# Side-chain swaps in an antibody Fv against a DUF3892 protein

The target was a bacterial DUF3892 domain-containing protein, possibly just one domain of it: MKATKIKMKPGCGTSNNLLEIDSIYLTGCTEDGFYKKSSVHDYVKANPKSIQVNISPYPYLIDAISTNGEKYVKSSSNNTTNDNLLNLPRE

Its site comprised a loop, neighbouring strands and one face of a helix. The binder began as this antibody Fv: VH: QVQLVQSGAEVKKPGASVKVSCKASGYTFTDHRINWMRQAPGQGLEWMGWIRPRYGSAKYADKFQGRVTFTLDTSISTAYMELSRLRSDDTAVYYCARSETPDYSLPYWGQGTLVTVSS VL: DVVMTQSPLSLPVTLGQPASISCRSSQSVLSIDMYQLLHWYLQKPGQSPQLLIYKASSRASGVPDRFSGSGSGTDFTLKISRVEAEDVGVYYCMQAMFLPFTFGQGTKLEIK

Predicted structure:
Amino acid sequence: MKATKIKMKPGCGTSNNLLEIDSIYLTGCTEDGFYKKSSVHDYVKANPKSIQVNISPYPYLIDAISTNGEKYVKSSSNNTTNDNLLNLPRE
Amino acid sequence: QVQLVQSGAEVKKPGASVKVSCKASGYTFTDHRINWMRQAPGQGLEWMGWIRPRYGSAKYADKFQGRVTFTLDTSISTAYMELSRLRSDDTAVYYCARSETPDYSLPYWGQGTLVTVSS
Amino acid sequence: DVVMTQSPLSLPVTLGQPASISCRSSQSVLSIDMYQLLHWYLQKPGQSPQLLIYKASSRASGVPDRFSGSGSGTDFTLKISRVEAEDVGVYYCMQAMFLPFTFGQGTKLEIK
Repeated sequence: MKATKIKMKPGCGTSNNLLEIDSIYLTGCTEDGFYKKSSVHDYVKANPKSIQVNISPYPYLIDAISTNGEKYVKSSSNNTTNDNLLNLPRE
Repeated sequence: QVQLVQSGAEVKKPGASVKVSCKASGYTFTDHRINWMRQAPGQGLEWMGWIRPRYGSAKYADKFQGRVTFTLDTSISTAYMELSRLRSDDTAVYYCARSETPDYSLPYWGQGTLVTVSS
Repeated sequence: DVVMTQSPLSLPVTLGQPASISCRSSQSVLSIDMYQLLHWYLQKPGQSPQLLIYKASSRASGVPDRFSGSGSGTDFTLKISRVEAEDVGVYYCMQAMFLPFTFGQGTKLEIK
């Protein structure tokens, strides 16, 4: 599967913070669409290397938990503002 | 009771088209996708695609893209599958089936329609 | 396409004995909502397929409790605890996580 778009939390449209992602658009399954980041987190935790970000070099999504216990995903082992997930088209 | 009743057996020549009907009853027709499968004699099952009655939108397996068309008549709760440019290897039993959401299991199948393609 | 591989393809069984059918997918069939999108069907001679097990382990309405399903991800098993004469037919697994939906080759169960 591929992540092709992101939807940011209300008021966060220009944010470069991974924790401000609300939903991720997934393609390559029976039901393409936006999924809450917590559902994508749980899926990637159960299925490592299952979802790639659709930007070269097509990194895999990785499950992560914030210091406040919020489930999210990233495409790099480092928490950076330049994560390819944040560079996807936004709705 | 949910029931899917298909049209009768057909014999066609190569190059012709066939249209199989699937009449649904016992549920709200627009609430569920209708899937189409086929089974050649002595062979396994092959998914051909589905149609969503609510939107009229269809998905086709790549193998059939360009030769198969799914249509509806919602006034009589009926789905249709039309297969064109028939070949002898299109000889099969064709099934419609209603899928459930969110698991896409197929608990309700039509009785099947034998389509024989021979010269 | 996701390849579904069944084993065995032919299964002769003595009445009253257990039977077991394996199904392996080329990719995980776990959905985003954490369902195992793996379903089992029985096609009795001269009949349409009938749903036996959905979501790997749930019995369909009217299916006897001697049928059970298990497995996750890529490896799945259908078990019949005590085979009866009415169980004769071809068993298919189907994955519904990816389009096209794909079936296993079928396992023909026969009474020997």

Numbering is sequential along each chain. Binder residues carry VH or VL, and unprefixed residues belong to the target.

Initially, CDR-L3, VH W50 and VH Y104 surrounded the target loop's T30, VH R33 formed a salt bridge with E31, and CDR-L1 lay across the strands and helix. All structures and outcomes were computed, with nothing measured in a laboratory. Each candidate was built on and compared with the best design so far, called the template.

## VH P102R

VH P102, in CDR-H3, had no steady target contact. The arginine variant was predicted to bind about as tightly as the template, which stayed. Arginine found no partner either, probably leaving its charge unused.

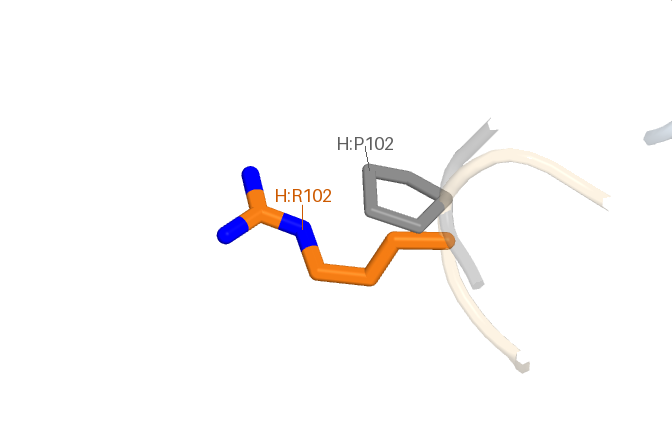
VH P102R, with the old side chain gray, the new one orange and no target residue (blue in close-ups) near enough to draw. Only one of the repeated predictions is pictured each time, with dashes for its possible hydrogen bonds; only those that persist from model to model count as bonds in the text.

## VL L30H

VL L30, in CDR-L1, grazed Y43, A46 and N47. Introducing histidine had no appreciable effect on predicted binding, and leucine stayed. The ring rested against Y43 and hydrogen-bonded to N47, perhaps only repaying the cost of shedding its water.

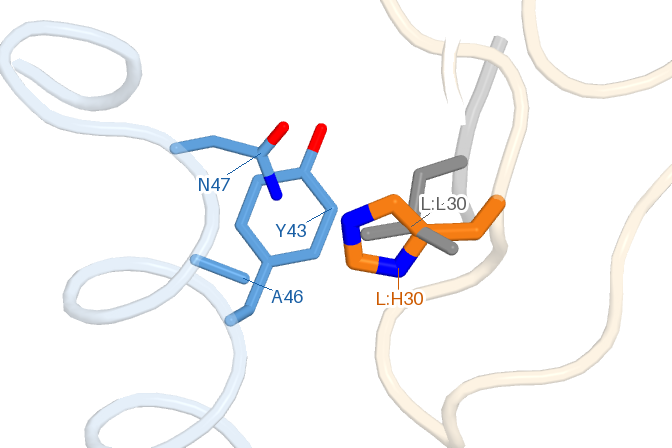
VL L30H beside target Y43, A46 and N47.

## VH Y104H with VL S28Q, I32M and F98L

VH Y104 touched T30 and hydrogen-bonded to E31, while VL S28 bonded to N47 and the VL F98 backbone to T30. VL I32 covered M1, L26, Y35, S39 and Y43. In predicted binding, the candidate was far inferior and was dropped. It could not be placed reliably on the target, so no single swap could be blamed.

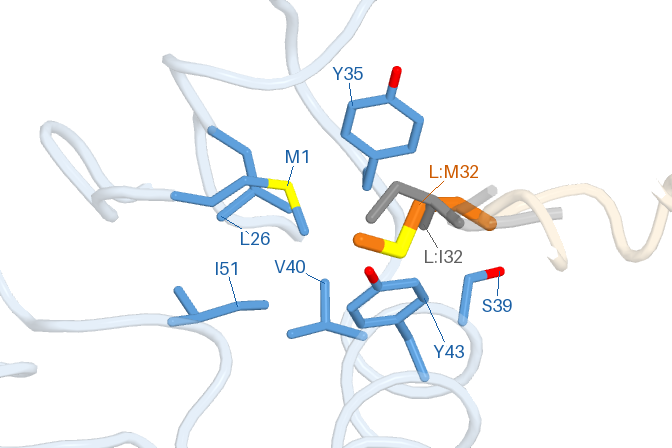
VL I32M among target M1, L26, Y35, S39 and Y43.

## VH Y104L with VL S31I

VH Y104 engaged T30 and E31, while VL S31 brushed Y43. What followed was a large predicted impairment, and the template stood. No dependable complex emerged. Losing a ring beside the target loop may have mattered, but that swap was not isolated.

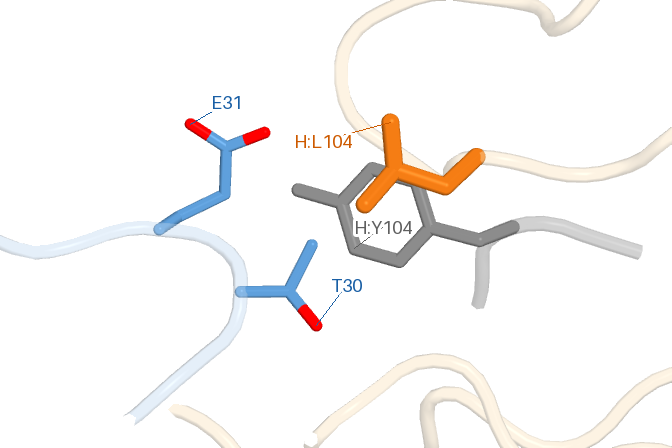
VH Y104L beside target T30 and E31.

## VL F98M and L99V

In CDR-L3, VL F98 held T30 through its backbone, and VL L99 through side-chain packing. Following these swaps, the target was expected to be bound far worse, and neither was kept. The binding geometry became uncertain, possibly because the original side chains helped shape CDR-L3.

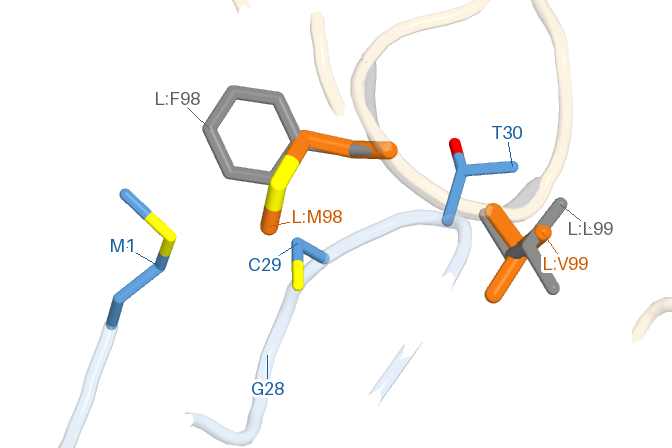
VL F98M and L99V near target M1, G28, C29 and T30.

## VL L30M

VL L30 only skimmed Y43, A46 and N47. Methionine gave a predicted affinity gain, and this candidate became the template. It touched the same residues just as lightly, so the contacts did not explain the gain. A flexible, unbranched chain may have fitted the helix end more easily.

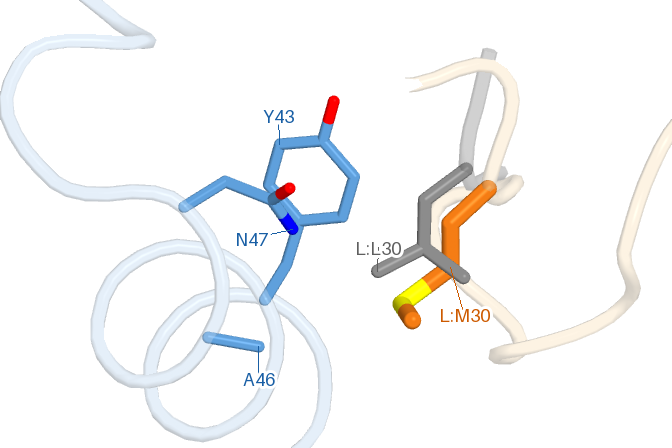
VL L30M beside target Y43, A46 and N47.

## VL F101V

VL F101, in CDR-L3, pressed against T30. The valine variant was predicted to bind less tightly and was discarded. Valine made no lasting contact, presumably being too short to reach the threonine as the ring had.

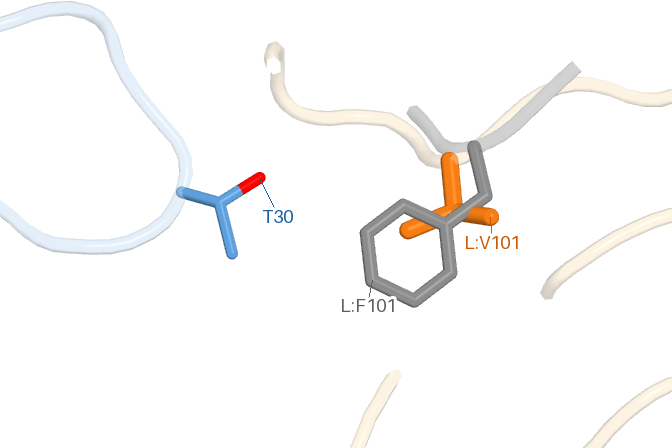
VL F101V beside target T30.

## VH T101R

VH T101, in CDR-H3, lacked a stable target contact. When introduced, arginine left modelled binding essentially unchanged, so threonine remained. A salt bridge to E31 did form, but perhaps added little because VH R33 already paired with that carboxylate.

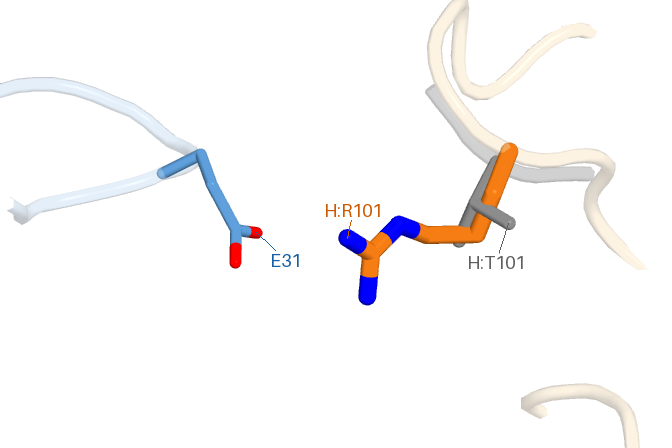
VH T101R beside target E31.

## VL M30W, M34Y, F98N and L99N

VL M30 grazed the helix end, VL M34 rested on D42, and VL F98 and VL L99 held T30. These swaps made the candidate far inferior in computed binding, and it was rejected. With no trustworthy placement, crowding in CDR-L1 and lost nonpolar packing in CDR-L3 both remained conjectures.

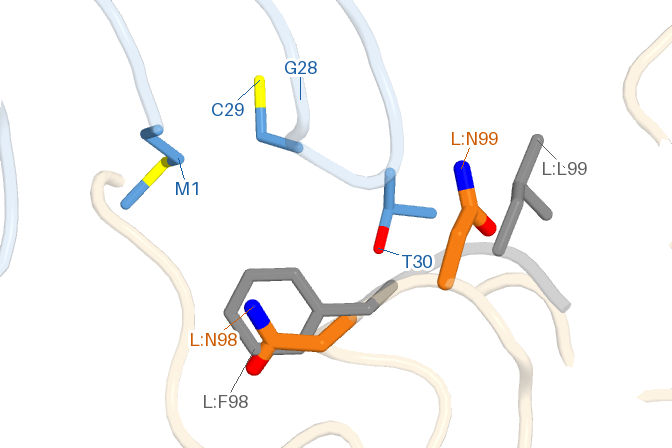
VL F98N and L99N near target M1, G28, C29 and T30.

## VH R33Q, W50R and R52Y with VL S28L

VH R33 paired with E31, VH W50 lay against T30, VH R52 had no steady partner, and VL S28 hydrogen-bonded to N47. The result was a severe predicted impairment, leaving the template in place.

The salt bridge vanished, VH R50 bonded to the T30 backbone, and VH Y52 stayed unengaged. VL L28 leaned on Y43 and N47, the VL M30 backbone bonded to Y43, and VL F98 reached G28. These additions apparently could not replace the original interactions.

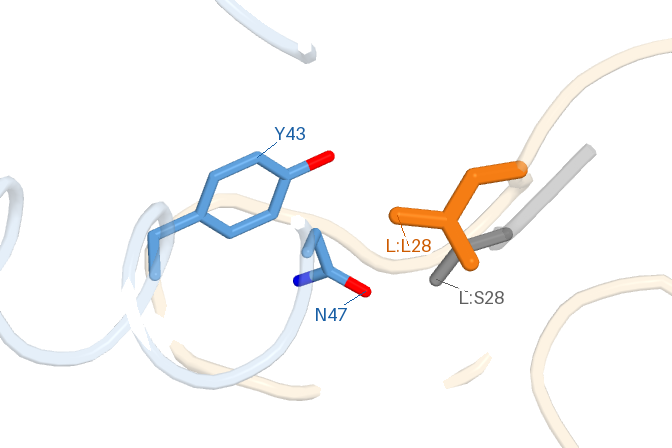
VL S28L beside target Y43 and N47.

## VL S28H

VL S28, in CDR-L1, hydrogen-bonded to N47. Following this swap, the target was predicted to be bound far worse, so serine stayed. Histidine kept the bond and added packing on N47, leaving the loss unexplained by contacts. The position may need a small residue.

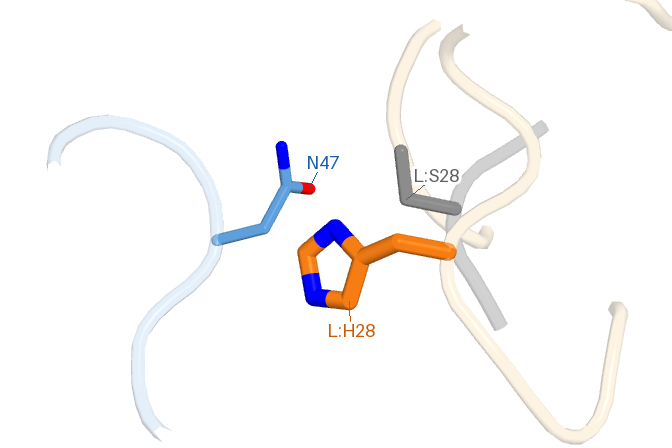
VL S28H beside target N47.

## VH D103S with VL D33I, Y35L and M97Q

VH D103 and VL Y35 had no steady contacts, and VL D33 brushed target Y35 and S39. VL M97 touched M1 and bonded to T30 through its backbone. This variant brought a predicted affinity gain, and all the swaps entered the template.

VL Q97 kept the backbone bonds but lost M1, and the other new residues made no stable contact. Removing aspartates may have eased repulsion from a site bearing E31 and D42, although no swap was tested alone.

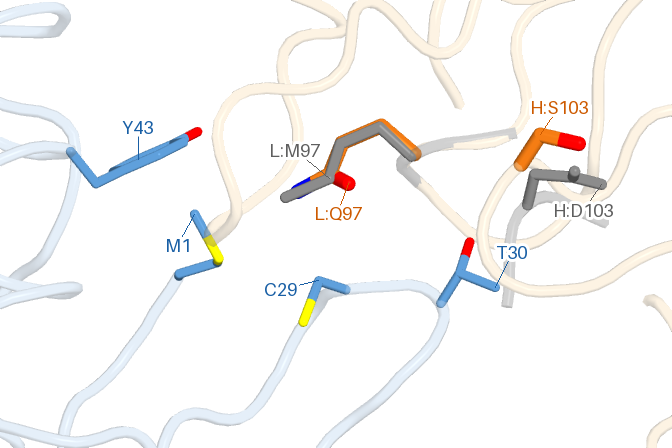
VL M97Q and VH D103S with target M1, C29, T30 and Y43.

## VL Q97P and F98V

VL Q97 and VL F98 both hydrogen-bonded to T30 through their backbones. The candidate was predicted to bind far less tightly and was set aside. Those bonds persisted, so the contacts offered no explanation. Proline and β-branched valine restrict backbone geometry and might have strained CDR-L3.

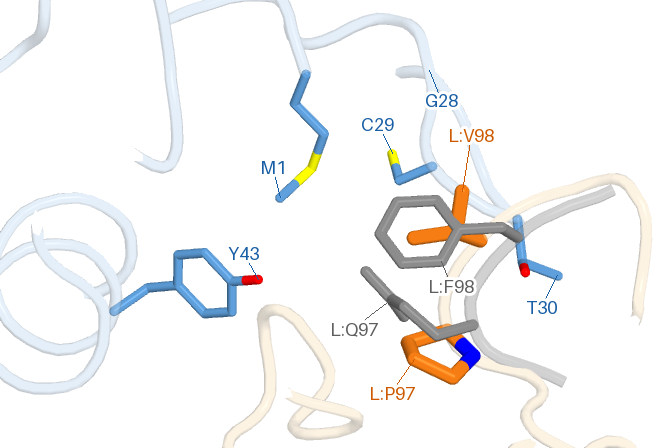
VL Q97P and F98V near target M1, G28, C29, T30 and Y43.

## VH R33H with VL A96Y

VH R33, in CDR-H1, supplied the salt bridge to E31, and the VL A96 backbone bonded to T30. Introduced together, the swaps greatly impaired predicted binding and were not kept. VL Y96 retained its bond, but VH H33 lost E31 and VL F98 lost its bond to T30. Histidine, shorter and mostly neutral, probably replaced arginine poorly, while tyrosine may have displaced CDR-L3.

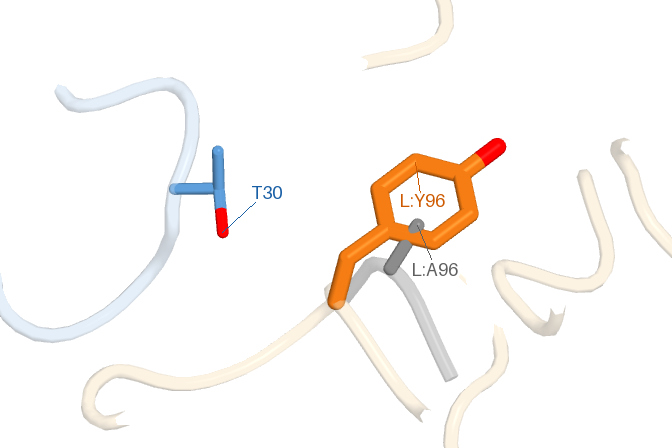
VL A96Y beside target T30.

## VH Y104H with VL I32P

VH Y104 contacted T30 and E31, while VL I32 spanned M1, L26, Y35, S39 and Y43. In predicted binding, this candidate was superior and became the template.

VH H104 preserved the T30 packing and E31 hydrogen bond, and also lay against E31. VL P32 kept M1, L26 and Y35 but released the helix, while VL I33 gained Y35 and VL M34 gained Y43. Proline may have reshaped CDR-L1 to engage its neighbours, though the credit belonged to the pair. VH Y104H had earlier appeared in a losing candidate, showing how little a group's outcome says about each member.

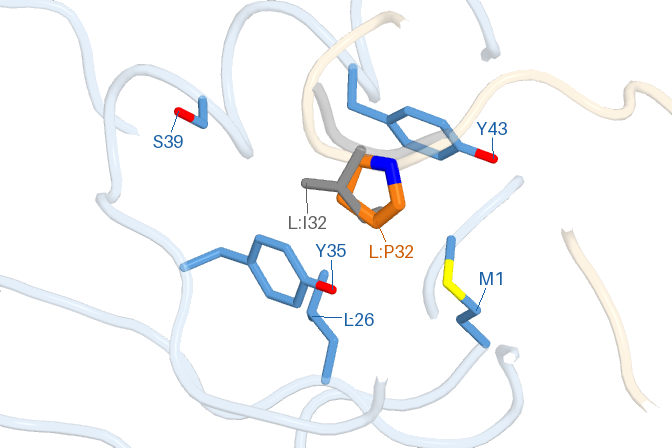
VL I32P among target M1, L26, Y35, S39 and Y43.

## VH R54K and H104F with VL P32I and M34A

VH R54 had no steady partner, and VH H104 engaged T30 and E31. VL P32 covered the strand residues, and VL M34 touched D42 and Y43. The swaps had no net effect on predicted binding, and the template remained.

VH K54 stayed unengaged, and VH F104 kept the packing without the hydrogen bond. VL I32 regained S39 and Y43, whereas VL A34 lost contact and VL M30 lost a backbone bond to Y43. Gains and losses plausibly cancelled.

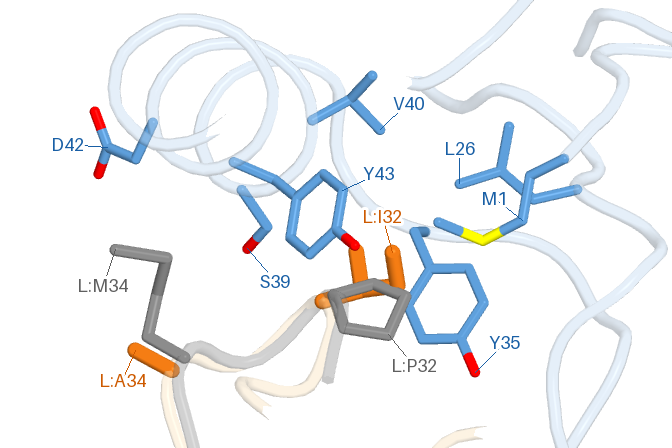
VL P32I and M34A with target M1, L26, Y35, S39, D42 and Y43.

## VH W50A and H104R with VL S28H and I33L

VH W50 flanked T30, VH H104 held T30 and E31, VL S28 bonded to N47, and VL I33 touched target Y35. After these swaps, binding was expected to be far worse, and none was retained. No reliable arrangement was found. VL S28H had already been harmful alone, and removing rings around T30 may have compounded it.

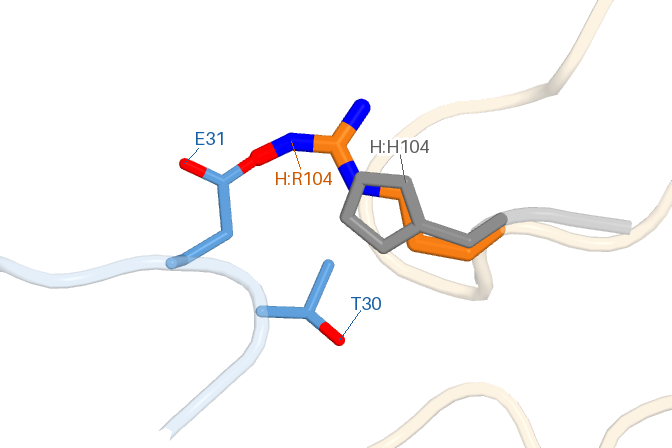
VH H104R beside target T30 and E31.

## VH R33H with VL S31N, A96Y and F98W

VH R33 paired with E31, VL S31 skimmed Y43, and the VL A96 and VL F98 backbones bonded to T30. This variant showed a large predicted affinity loss and was dropped.

VL N31 and VL Y96 kept their predecessors' contacts, but the salt bridge disappeared and VL M34 left Y43. VL W98 traded its T30 bond for packing on M1, G28 and C29, which apparently could not offset the lost polar interactions.

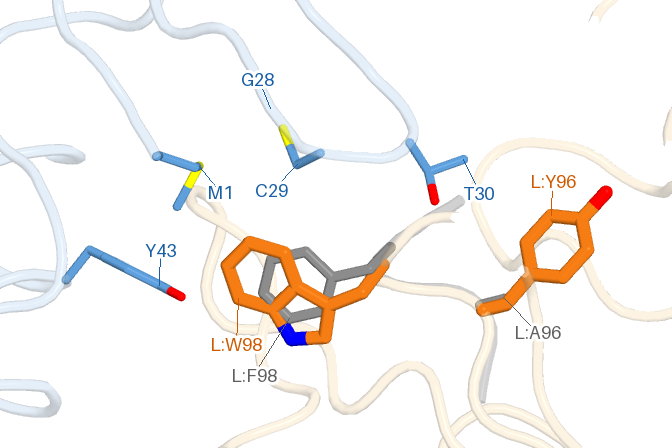
VL F98W and A96Y near target M1, G28, C29, T30 and Y43.

## The final design and the target's preferences

The best design carried VH D103S and Y104H with VL L30M, I32P, D33I, Y35L and M97Q. It had a confidently modelled interface and was predicted to bind far better than the starting Fv: VH: QVQLVQSGAEVKKPGASVKVSCKASGYTFTDHRINWMRQAPGQGLEWMGWIRPRYGSAKYADKFQGRVTFTLDTSISTAYMELSRLRSDDTAVYYCARSETPSHSLPYWGQGTLVTVSS VL: DVVMTQSPLSLPVTLGQPASISCRSSQSVMSPIMLQLLHWYLQKPGQSPQLLIYKASSRASGVPDRFSGSGSGTDFTLKISRVEAEDVGVYYCMQAQFLPFTFGQGTKLEIK

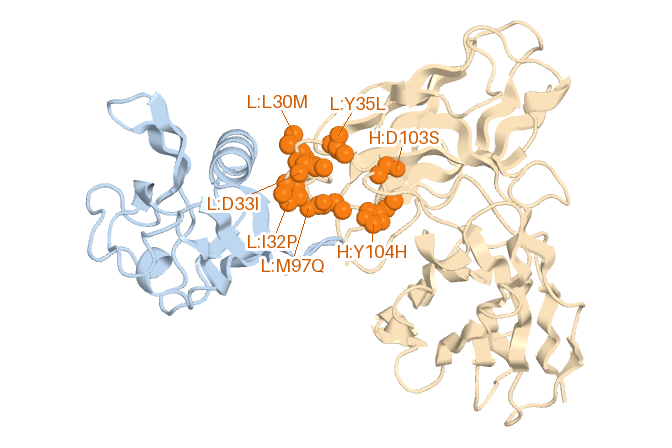
The final complex, with the target pale blue, the binder pale orange and side chains that differ from the start as orange spheres.

The predictions favored enclosing T30 with the large nonpolar side chains of VH W50, VL L99 and VL F101, plus backbone hydrogen bonds from VL positions 96 to 98. For E31, they favored arginine at VH 33 and a ring at VH 104, where tyrosine, histidine and phenylalanine each served in some setting.

Along the strands and helix, they favored a small serine at VL 28, methionine at VL 30, and nonpolar residues at VL 32 to 34. Fewer acidic residues nearby may also have helped.

The clearest swaps to avoid were VL S28H and VL F101V, each predicted to weaken binding alone. Every candidate replacing VH R33, VH W50, VL A96, VL F98 or VL L99 also fared far worse, though always with other swaps present, so the predictions favored leaving that core intact.